Engineer: The target is a glycosyltransferase family 28 N-terminal domain-containing protein from Alphaproteobacteria, possibly just one domain of it: MSGTVVAIWLGAGGAAHAASCLAAIREAHPGVRLILLTTPEGRREAGDLADICWPDGAARGPSGFLARMRRLSWASPSHIHDLEGSCMTRFLRFCVWPRPQWRLRAPF

The starting design is a 67-residue minibinder: DVFEDIDELRRFFRRFFPEFRRIFSRRMLRLVLRQVVRNIARRHRRHRREAEAFLRELEEYMDRNWN

The two are predicted to dock like this:
Amino acid sequence: MSGTVVAIWLGAGGAAHAASCLAAIREAHPGVRLILLTTPEGRREAGDLADICWPDGAARGPSGFLARMRRLSWASPSHIHDLEGSCMTRFLRFCVWPRPQWRLRAPF
Amino acid sequence: DVFEDIDELRRFFRRFFPEFRRIFSRRMLRLVLRQVVRNIARRHRRHRREAEAFLRELEEYMDRNWN
């Protein structure tokens, strides 16, 4: 059964960090659909490295956060790779159901 | 195992509470916390009482420390 993995990157570490991590994710999950949750700028810089790109990862306010929570849960990924490592991206670990395997790949 | 999830979230929430207060209204943070604790309760069905007690703990912490 093919599955889905998500990478979350909002700009931390720059595009080189994102490109390196996305390549590693592709190698770790061959044949698995890769969704990049990012910003409009991140889509321009790295969006072609994923199969699907969601550019609303930094949308403001609690309604934006709830929308991300719901969409990530609906996608039901087997893994989420957090390339950002911010307070709010790390909080999503507790918010996504069913619980994916969570991998922190922050630049530092 | 429920206790590990609870301990991890407790430490995280307390450490980053100033950030949560900056981003959410009190009402909205309460709604988010209720959803998060429901997820813990679904994962640990035998421990629904513990999850509900934990939610009250988080809500009390939030109310006590909001200002």

Where do they meet?

Analyst: At a largely hydrophobic patch. Target helices supply P62, F65, L66, M69, C87, M88, F91, F94 and C95, along with polar S73 and R90, while target loops add W97 and R99. The binder covers it with helix 1, helix 2 and the loop between them. Every structure and binding effect here is computed, not measured. Each candidate is made from the best design so far, the template, and compared with it.

Engineer: Start with I23M, in helix 1. For binding to the target, is it an upgrade or a downgrade?

Analyst: Neither; it is predicted to be a sideways move. Methionine rests against the target's M88 as isoleucine does, one greasy side chain standing in for another. Nearby, binder V32 gains target L66 while binder F24 loses M88. The starting design remains the template.

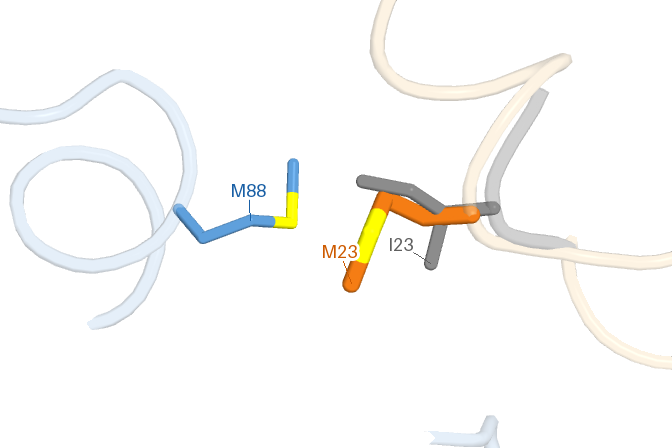
I23M beside target M88, with the old side chain in gray, the new one in orange and target residues in blue. In every panel, a dashed line is a polar contact in that particular model; some don't hold up in repeat predictions, and the text doesn't count them.

Engineer: Should E8F, V36D and R43Y together be considered a gain-of-binding variant?

Analyst: No, the predicted loss is large, and the binder has no reliable placement. In the template, E8 forms a salt bridge with target R93 and touches F94, V36 meets target F94 and C95, and R43 lies along target W97 and R99. Burying aspartate's charge at 36 is a plausible culprit, but the edits can't be separated.

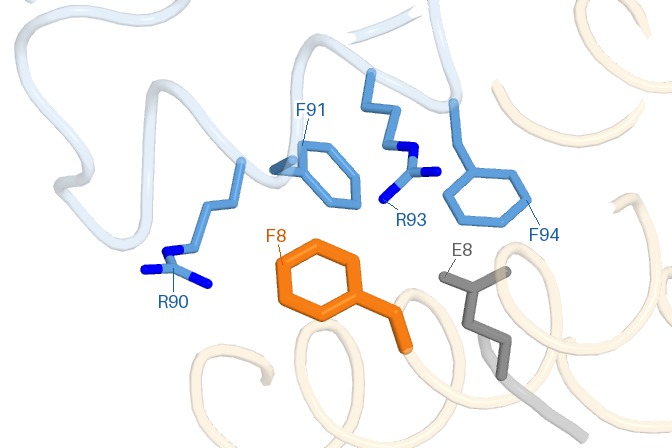
E8F with target R90, F91, R93 and F94.

Engineer: Would F3Y, near the start of helix 1, make the binder better?

Analyst: Probably, yes; predicted binding improves. Neither ring makes lasting contact with the target, so the contacts don't explain why an added hydroxyl helps. F3Y enters the template.

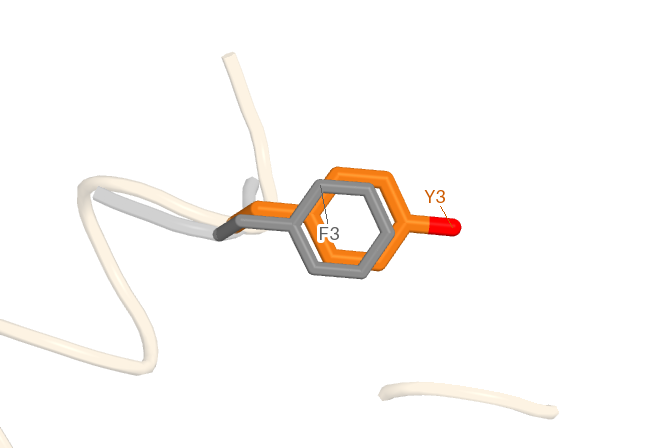
F3Y, with no target residue close enough to be drawn.

Engineer: Does F16D, in helix 1, hurt the binder's binding?

Analyst: Yes, it is predicted to hurt. Phenylalanine lies against target C87; aspartate gives that up and forms a salt bridge with target R90. On this template, the charge pair apparently doesn't repay the lost nonpolar contact, so F16 stays.

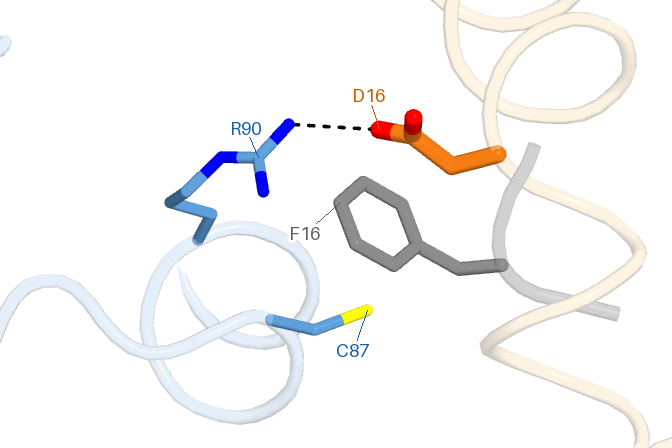
F16D with target C87 and R90.

Engineer: Is F24Y, in the loop, an upgrade or a downgrade?

Analyst: A predicted downgrade. Tyrosine touches the same target residues as phenylalanine: P62, F65 and M88. The contacts alone show no cause, though a hydroxyl may be costly in such nonpolar surroundings. The template keeps F24.

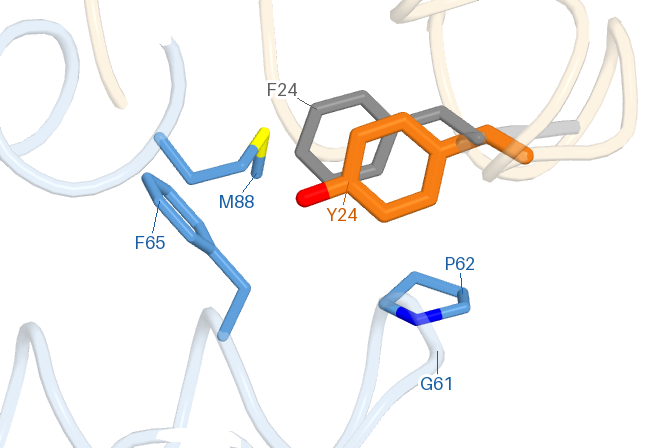
F24Y with target G61, P62, F65 and M88.

Engineer: Does V36Y, in helix 2, count as a gain-of-binding variant?

Analyst: No, it loses heavily in the prediction, which no longer settles on a bound arrangement. Valine nestles among the target's F91, F94 and C95. Tyrosine probably needs more room than they leave and would hold helix 2 away from the surface.

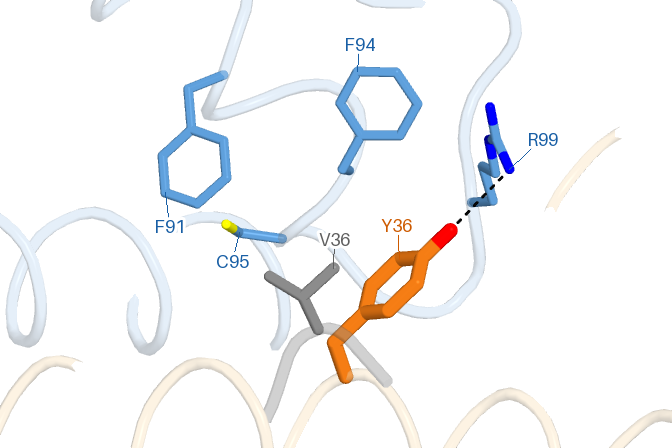
V36Y with target F91, F94, C95 and R99.

Engineer: Would F24L make the binder better?

Analyst: Probably not; it looks far worse, and the modelled complex becomes uncertain. Leucine is hydrophobic, but it lacks the broad, flat ring that spans target P62, F65 and M88. Taken with the tyrosine result, this suggests the spot wants both an aromatic shape and a nonpolar tip. F24 stays.

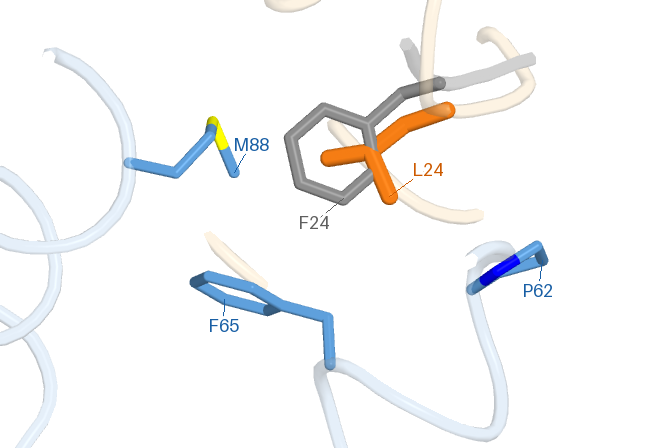
F24L with target P62, F65 and M88.

Engineer: Does combining E8Q, F20W and M28F hurt binding?

Analyst: Yes, computed binding drops. Q8 loses the salt bridge to target R93 and the contact with F94, and only grazes R99. W20 keeps target F91 but trades C87 and M88 for F94. F28 adds target F65 to methionine's P62 and L66. Binder F12 also loses target F91, and binder N39 its hydrogen bond to the target's C95 backbone. The larger rings may shift the fit, but no single edit can be blamed, and none is kept.

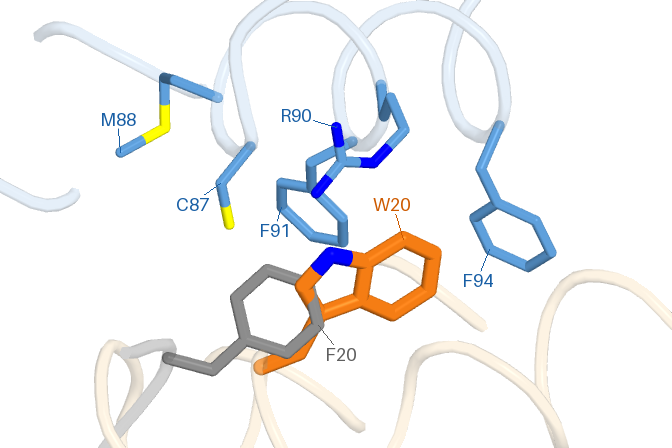
F20W with target C87, M88, R90, F91 and F94.

Engineer: Is V32L, in helix 2, an upgrade or a downgrade?

Analyst: An upgrade, by the prediction. Valine touches target F65, L66 and F91; leucine keeps the aromatic pair and lets go of L66. Binder L29 now reaches F91 too, while binder Q35 loses target M69. Leucine may fill the space by those rings more snugly, and it generally suits a helix better than valine. V32L joins the template.

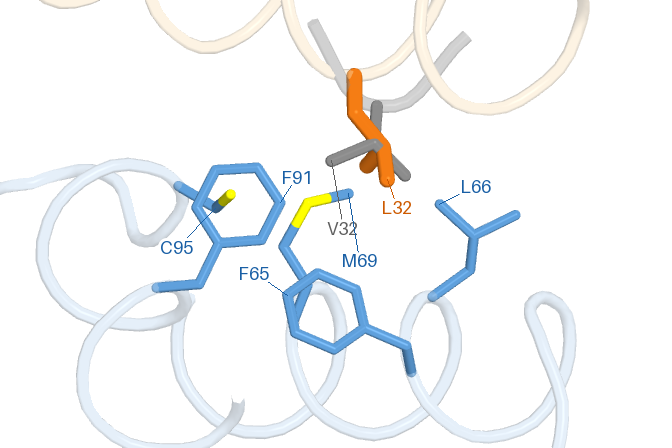
V32L with target F65, L66, M69, F91 and C95.

Engineer: Should E19K with F20R, both in helix 1, be considered a gain-of-binding variant?

Analyst: No, it is expected to lose a great deal of binding. K19 loses glutamate's contact with target C87. R20 touches C87 but abandons M88 and F91, which phenylalanine covers. Binder F12 picks up C87 and binder F16 picks up F91, evidently without making up for it. A charge at this hydrophobic spot is a likely problem, although K19 may share the blame.

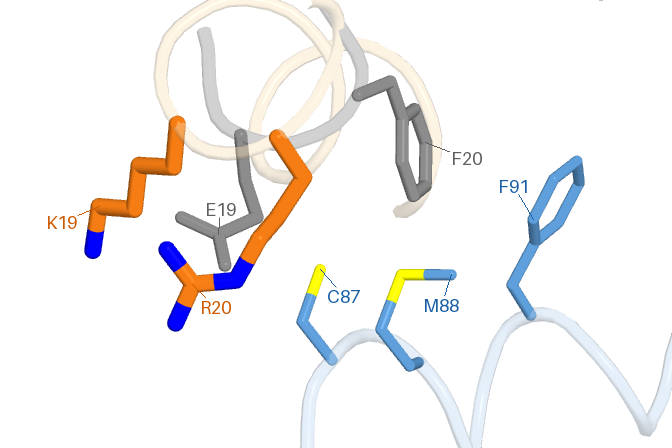
F20R and E19K with target C87, M88 and F91.

Engineer: Would L9I, in helix 1, improve the binder?

Analyst: Probably not; predicted binding looks unchanged. Both isomers lean on target F94, so the branching seems to matter little. Binder V36 loses target C95 at no apparent cost. The template keeps L9.

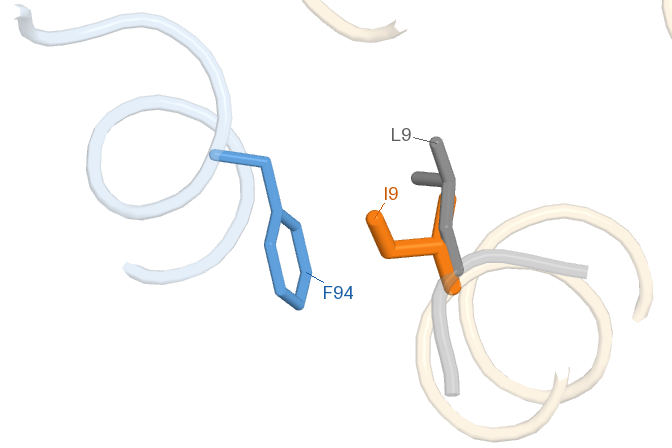
L9I with target F94.

Engineer: Does I23E hurt binding?

Analyst: No, modelled binding is essentially unchanged. Glutamate still lies against target M88, while target F91 gains binder V36 and loses binder L29. Position 23 is probably exposed enough for the carbons to touch M88 while the charge stays in water. The edit isn't carried forward.

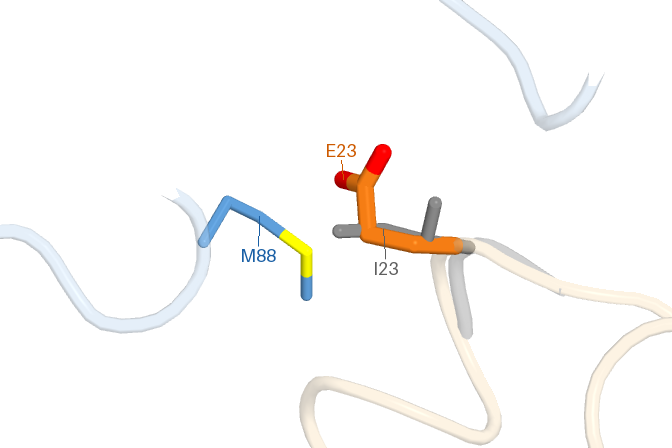
I23E with target M88.

Engineer: Is L9A together with F20L an upgrade or a downgrade?

Analyst: A predicted upgrade. Alanine still reaches target F94 despite its size. L20 retains target F91 and touches C87 in place of M88, and binder V36 loses target C95. Smaller nonpolar side chains may let helix 1 settle more comfortably, but the credit belongs to the pair. Both go into the template.

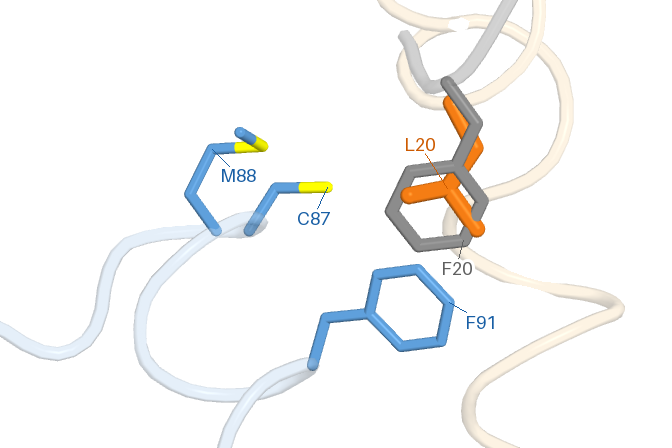
F20L with target C87, M88 and F91.

Engineer: Would you call I23Q a gain-of-binding variant?

Analyst: No, the computed effect is neutral. Isoleucine now touches target P62 as well as M88, and glutamine keeps only M88. With methionine and glutamate also tolerated, this position seems indifferent to polarity. I23 stays.

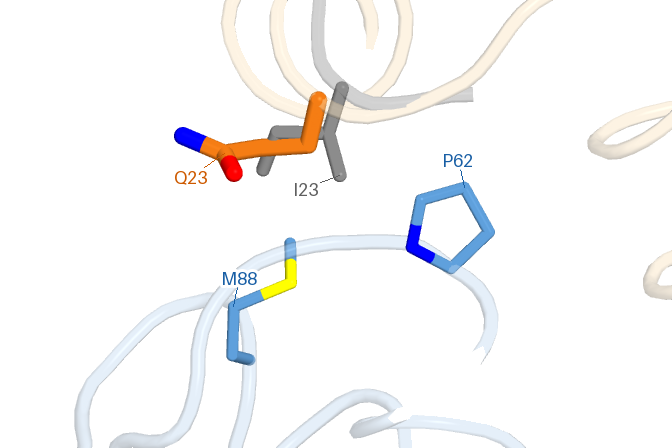
I23Q with target P62 and M88.

Engineer: Would F16D make the current template better?

Analyst: Probably not; this time the prediction looks unchanged. Phenylalanine touches target C87 and R90, and aspartate forms the salt bridge with R90 while also keeping C87. That retained contact may be why the earlier penalty disappears: the same edit can behave differently once its surroundings change. F16 remains.

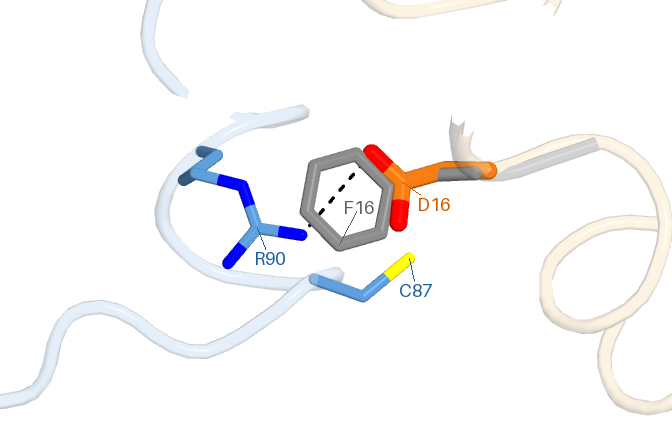
F16D with target C87 and R90.

Engineer: Do M28L, Q35R and R38E, all in helix 2, hurt binding?

Analyst: No, it is predicted to stay about level. L28 covers target P62 and L66 as methionine does, and position 38 has no lasting target contact with either charge. Q35 only brushes target C95, whereas R35 lies along M69 and C95 and hydrogen-bonds to the C95 backbone. Those added contacts bring no net gain in this combination, so the template stands.

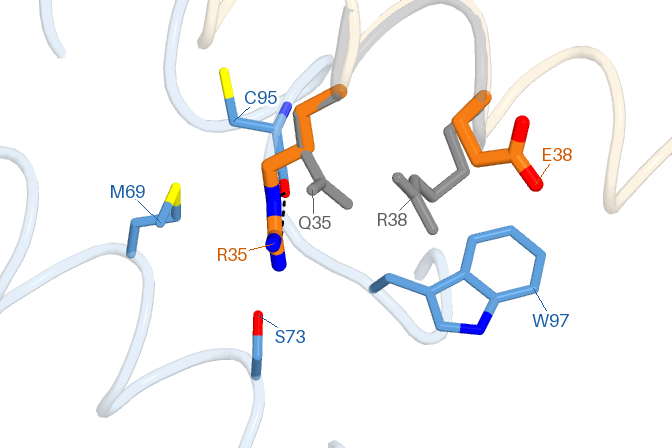
Q35R and R38E with target M69, S73, C95 and W97.

Engineer: Is the set F16W, N39I and R42W an upgrade or a downgrade?

Analyst: A large predicted downgrade, with no dependable bound structure. In the template, F16 meets target C87 and R90, while N39 and R42 both touch target W97. N39 also hydrogen-bonds to the target backbone at F94 and C95, which isoleucine's side chain cannot do. That loss or the bulky tryptophans could be responsible; the candidate doesn't tell them apart.

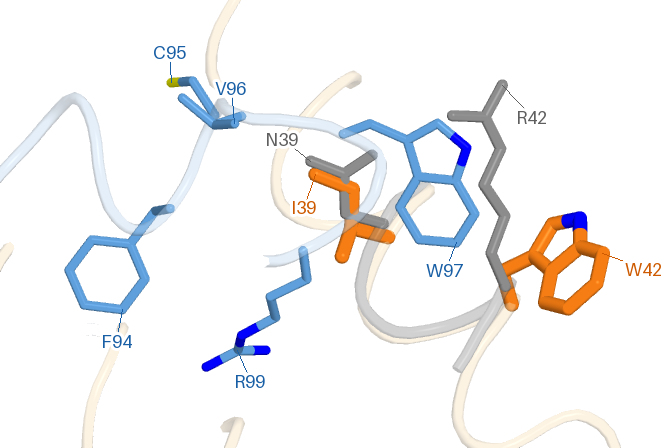
N39I and R42W with target F94, C95, V96, W97 and R99.

Engineer: Should A9G be considered a gain-of-binding variant?

Analyst: No, binding is neutral in the prediction. Alanine's methyl rests on target F94, and glycine hardly reaches it. That contact appears to contribute little, consistent with the earlier tolerance for isoleucine. The template keeps A9.

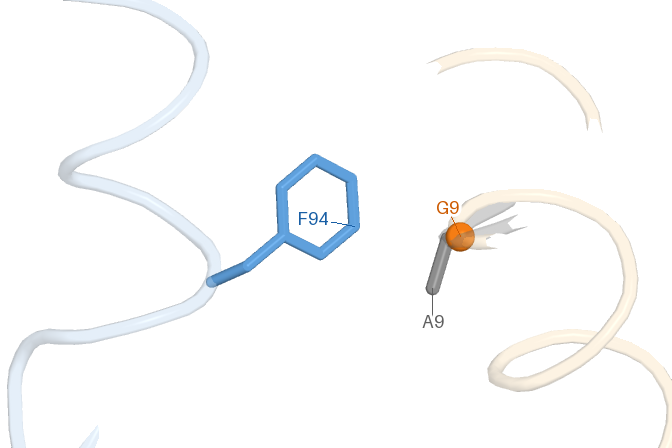
A9G with target F94.

Engineer: Would E8A, Q35R and V36A together make the binder better?

Analyst: Probably, yes; predicted binding rises. A8 gives up salt bridges to target R93 and R99 but still touches F94, and A36 keeps valine's contact with F94. R35 replaces a glancing touch on target C95 with contacts to M69 and C95, plus hydrogen bonds to S73 and the C95 backbone. Q35R brought no net gain in its earlier combination, where the S73 bond was absent. The alanines may let it seat better, but no edit is isolated. All three are kept.

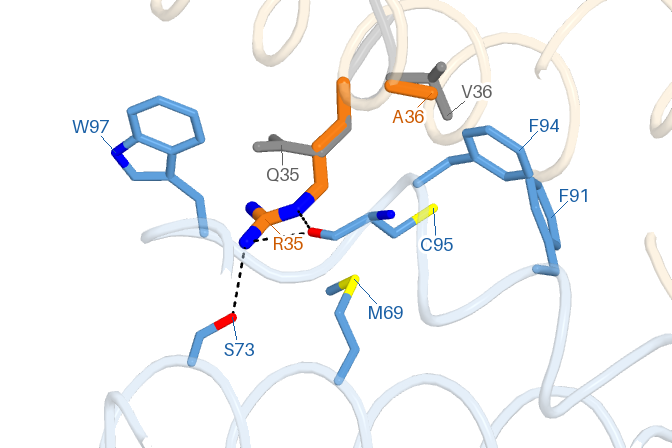
Q35R and V36A with target M69, S73, F91, F94, C95 and W97.

Engineer: Which design is best overall?

Analyst: That one, carrying F3Y, E8A, L9A, F20L, V32L, Q35R and V36A. It is predicted to bind far better than the start, with a confidently modelled interface. Its sequence is: DVYEDIDAARRFFRRFFPELRRIFSRRMLRLLLRRAVRNIARRHRRHRREAEAFLRELEEYMDRNWN

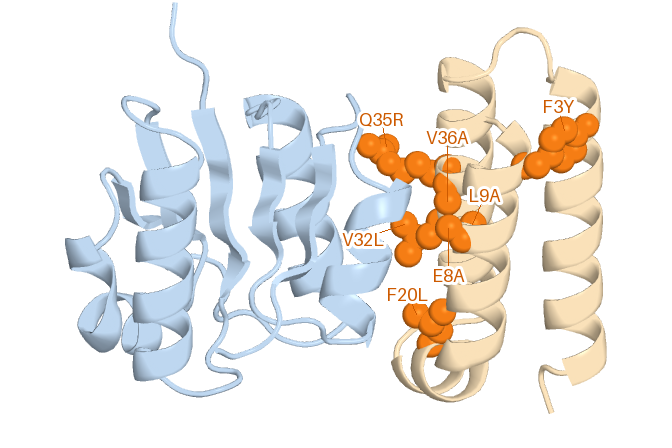
The final complex, with the target in pale blue, the binder in pale orange and side chains that differ from the start as orange spheres.

Engineer: So what does this target want from a binder?

Analyst: The predictions favor a well-fitted nonpolar core. Binder F24 spans target P62, F65, M88 and F91, and neither tyrosine nor leucine replaces it. Leucine suits binder position 32, against F65 and F91, and works at 20 alongside A9. Binder F12, never varied, covers target R90, F91 and F94. Around F94, the best design uses alanines at binder positions 8, 9 and 36.

At the edge, they favor a design with binder R35 bonding to target S73 and the C95 backbone, and binder N39 bonding to the target backbone beside W97, though neither is tested alone. Binder positions 9 and 23 are forgiving, 16 depends on context, and tyrosine at 3 helps for no visible reason.

They argue against bulk at binder position 36 and, less firmly because the edits come in groups, against charge at 20 or 36, tryptophan at 20, and replacing N39 with a hydrophobic residue. An extra salt bridge is no guarantee of better predicted binding; fit against the target's hydrophobic patch appears to matter more.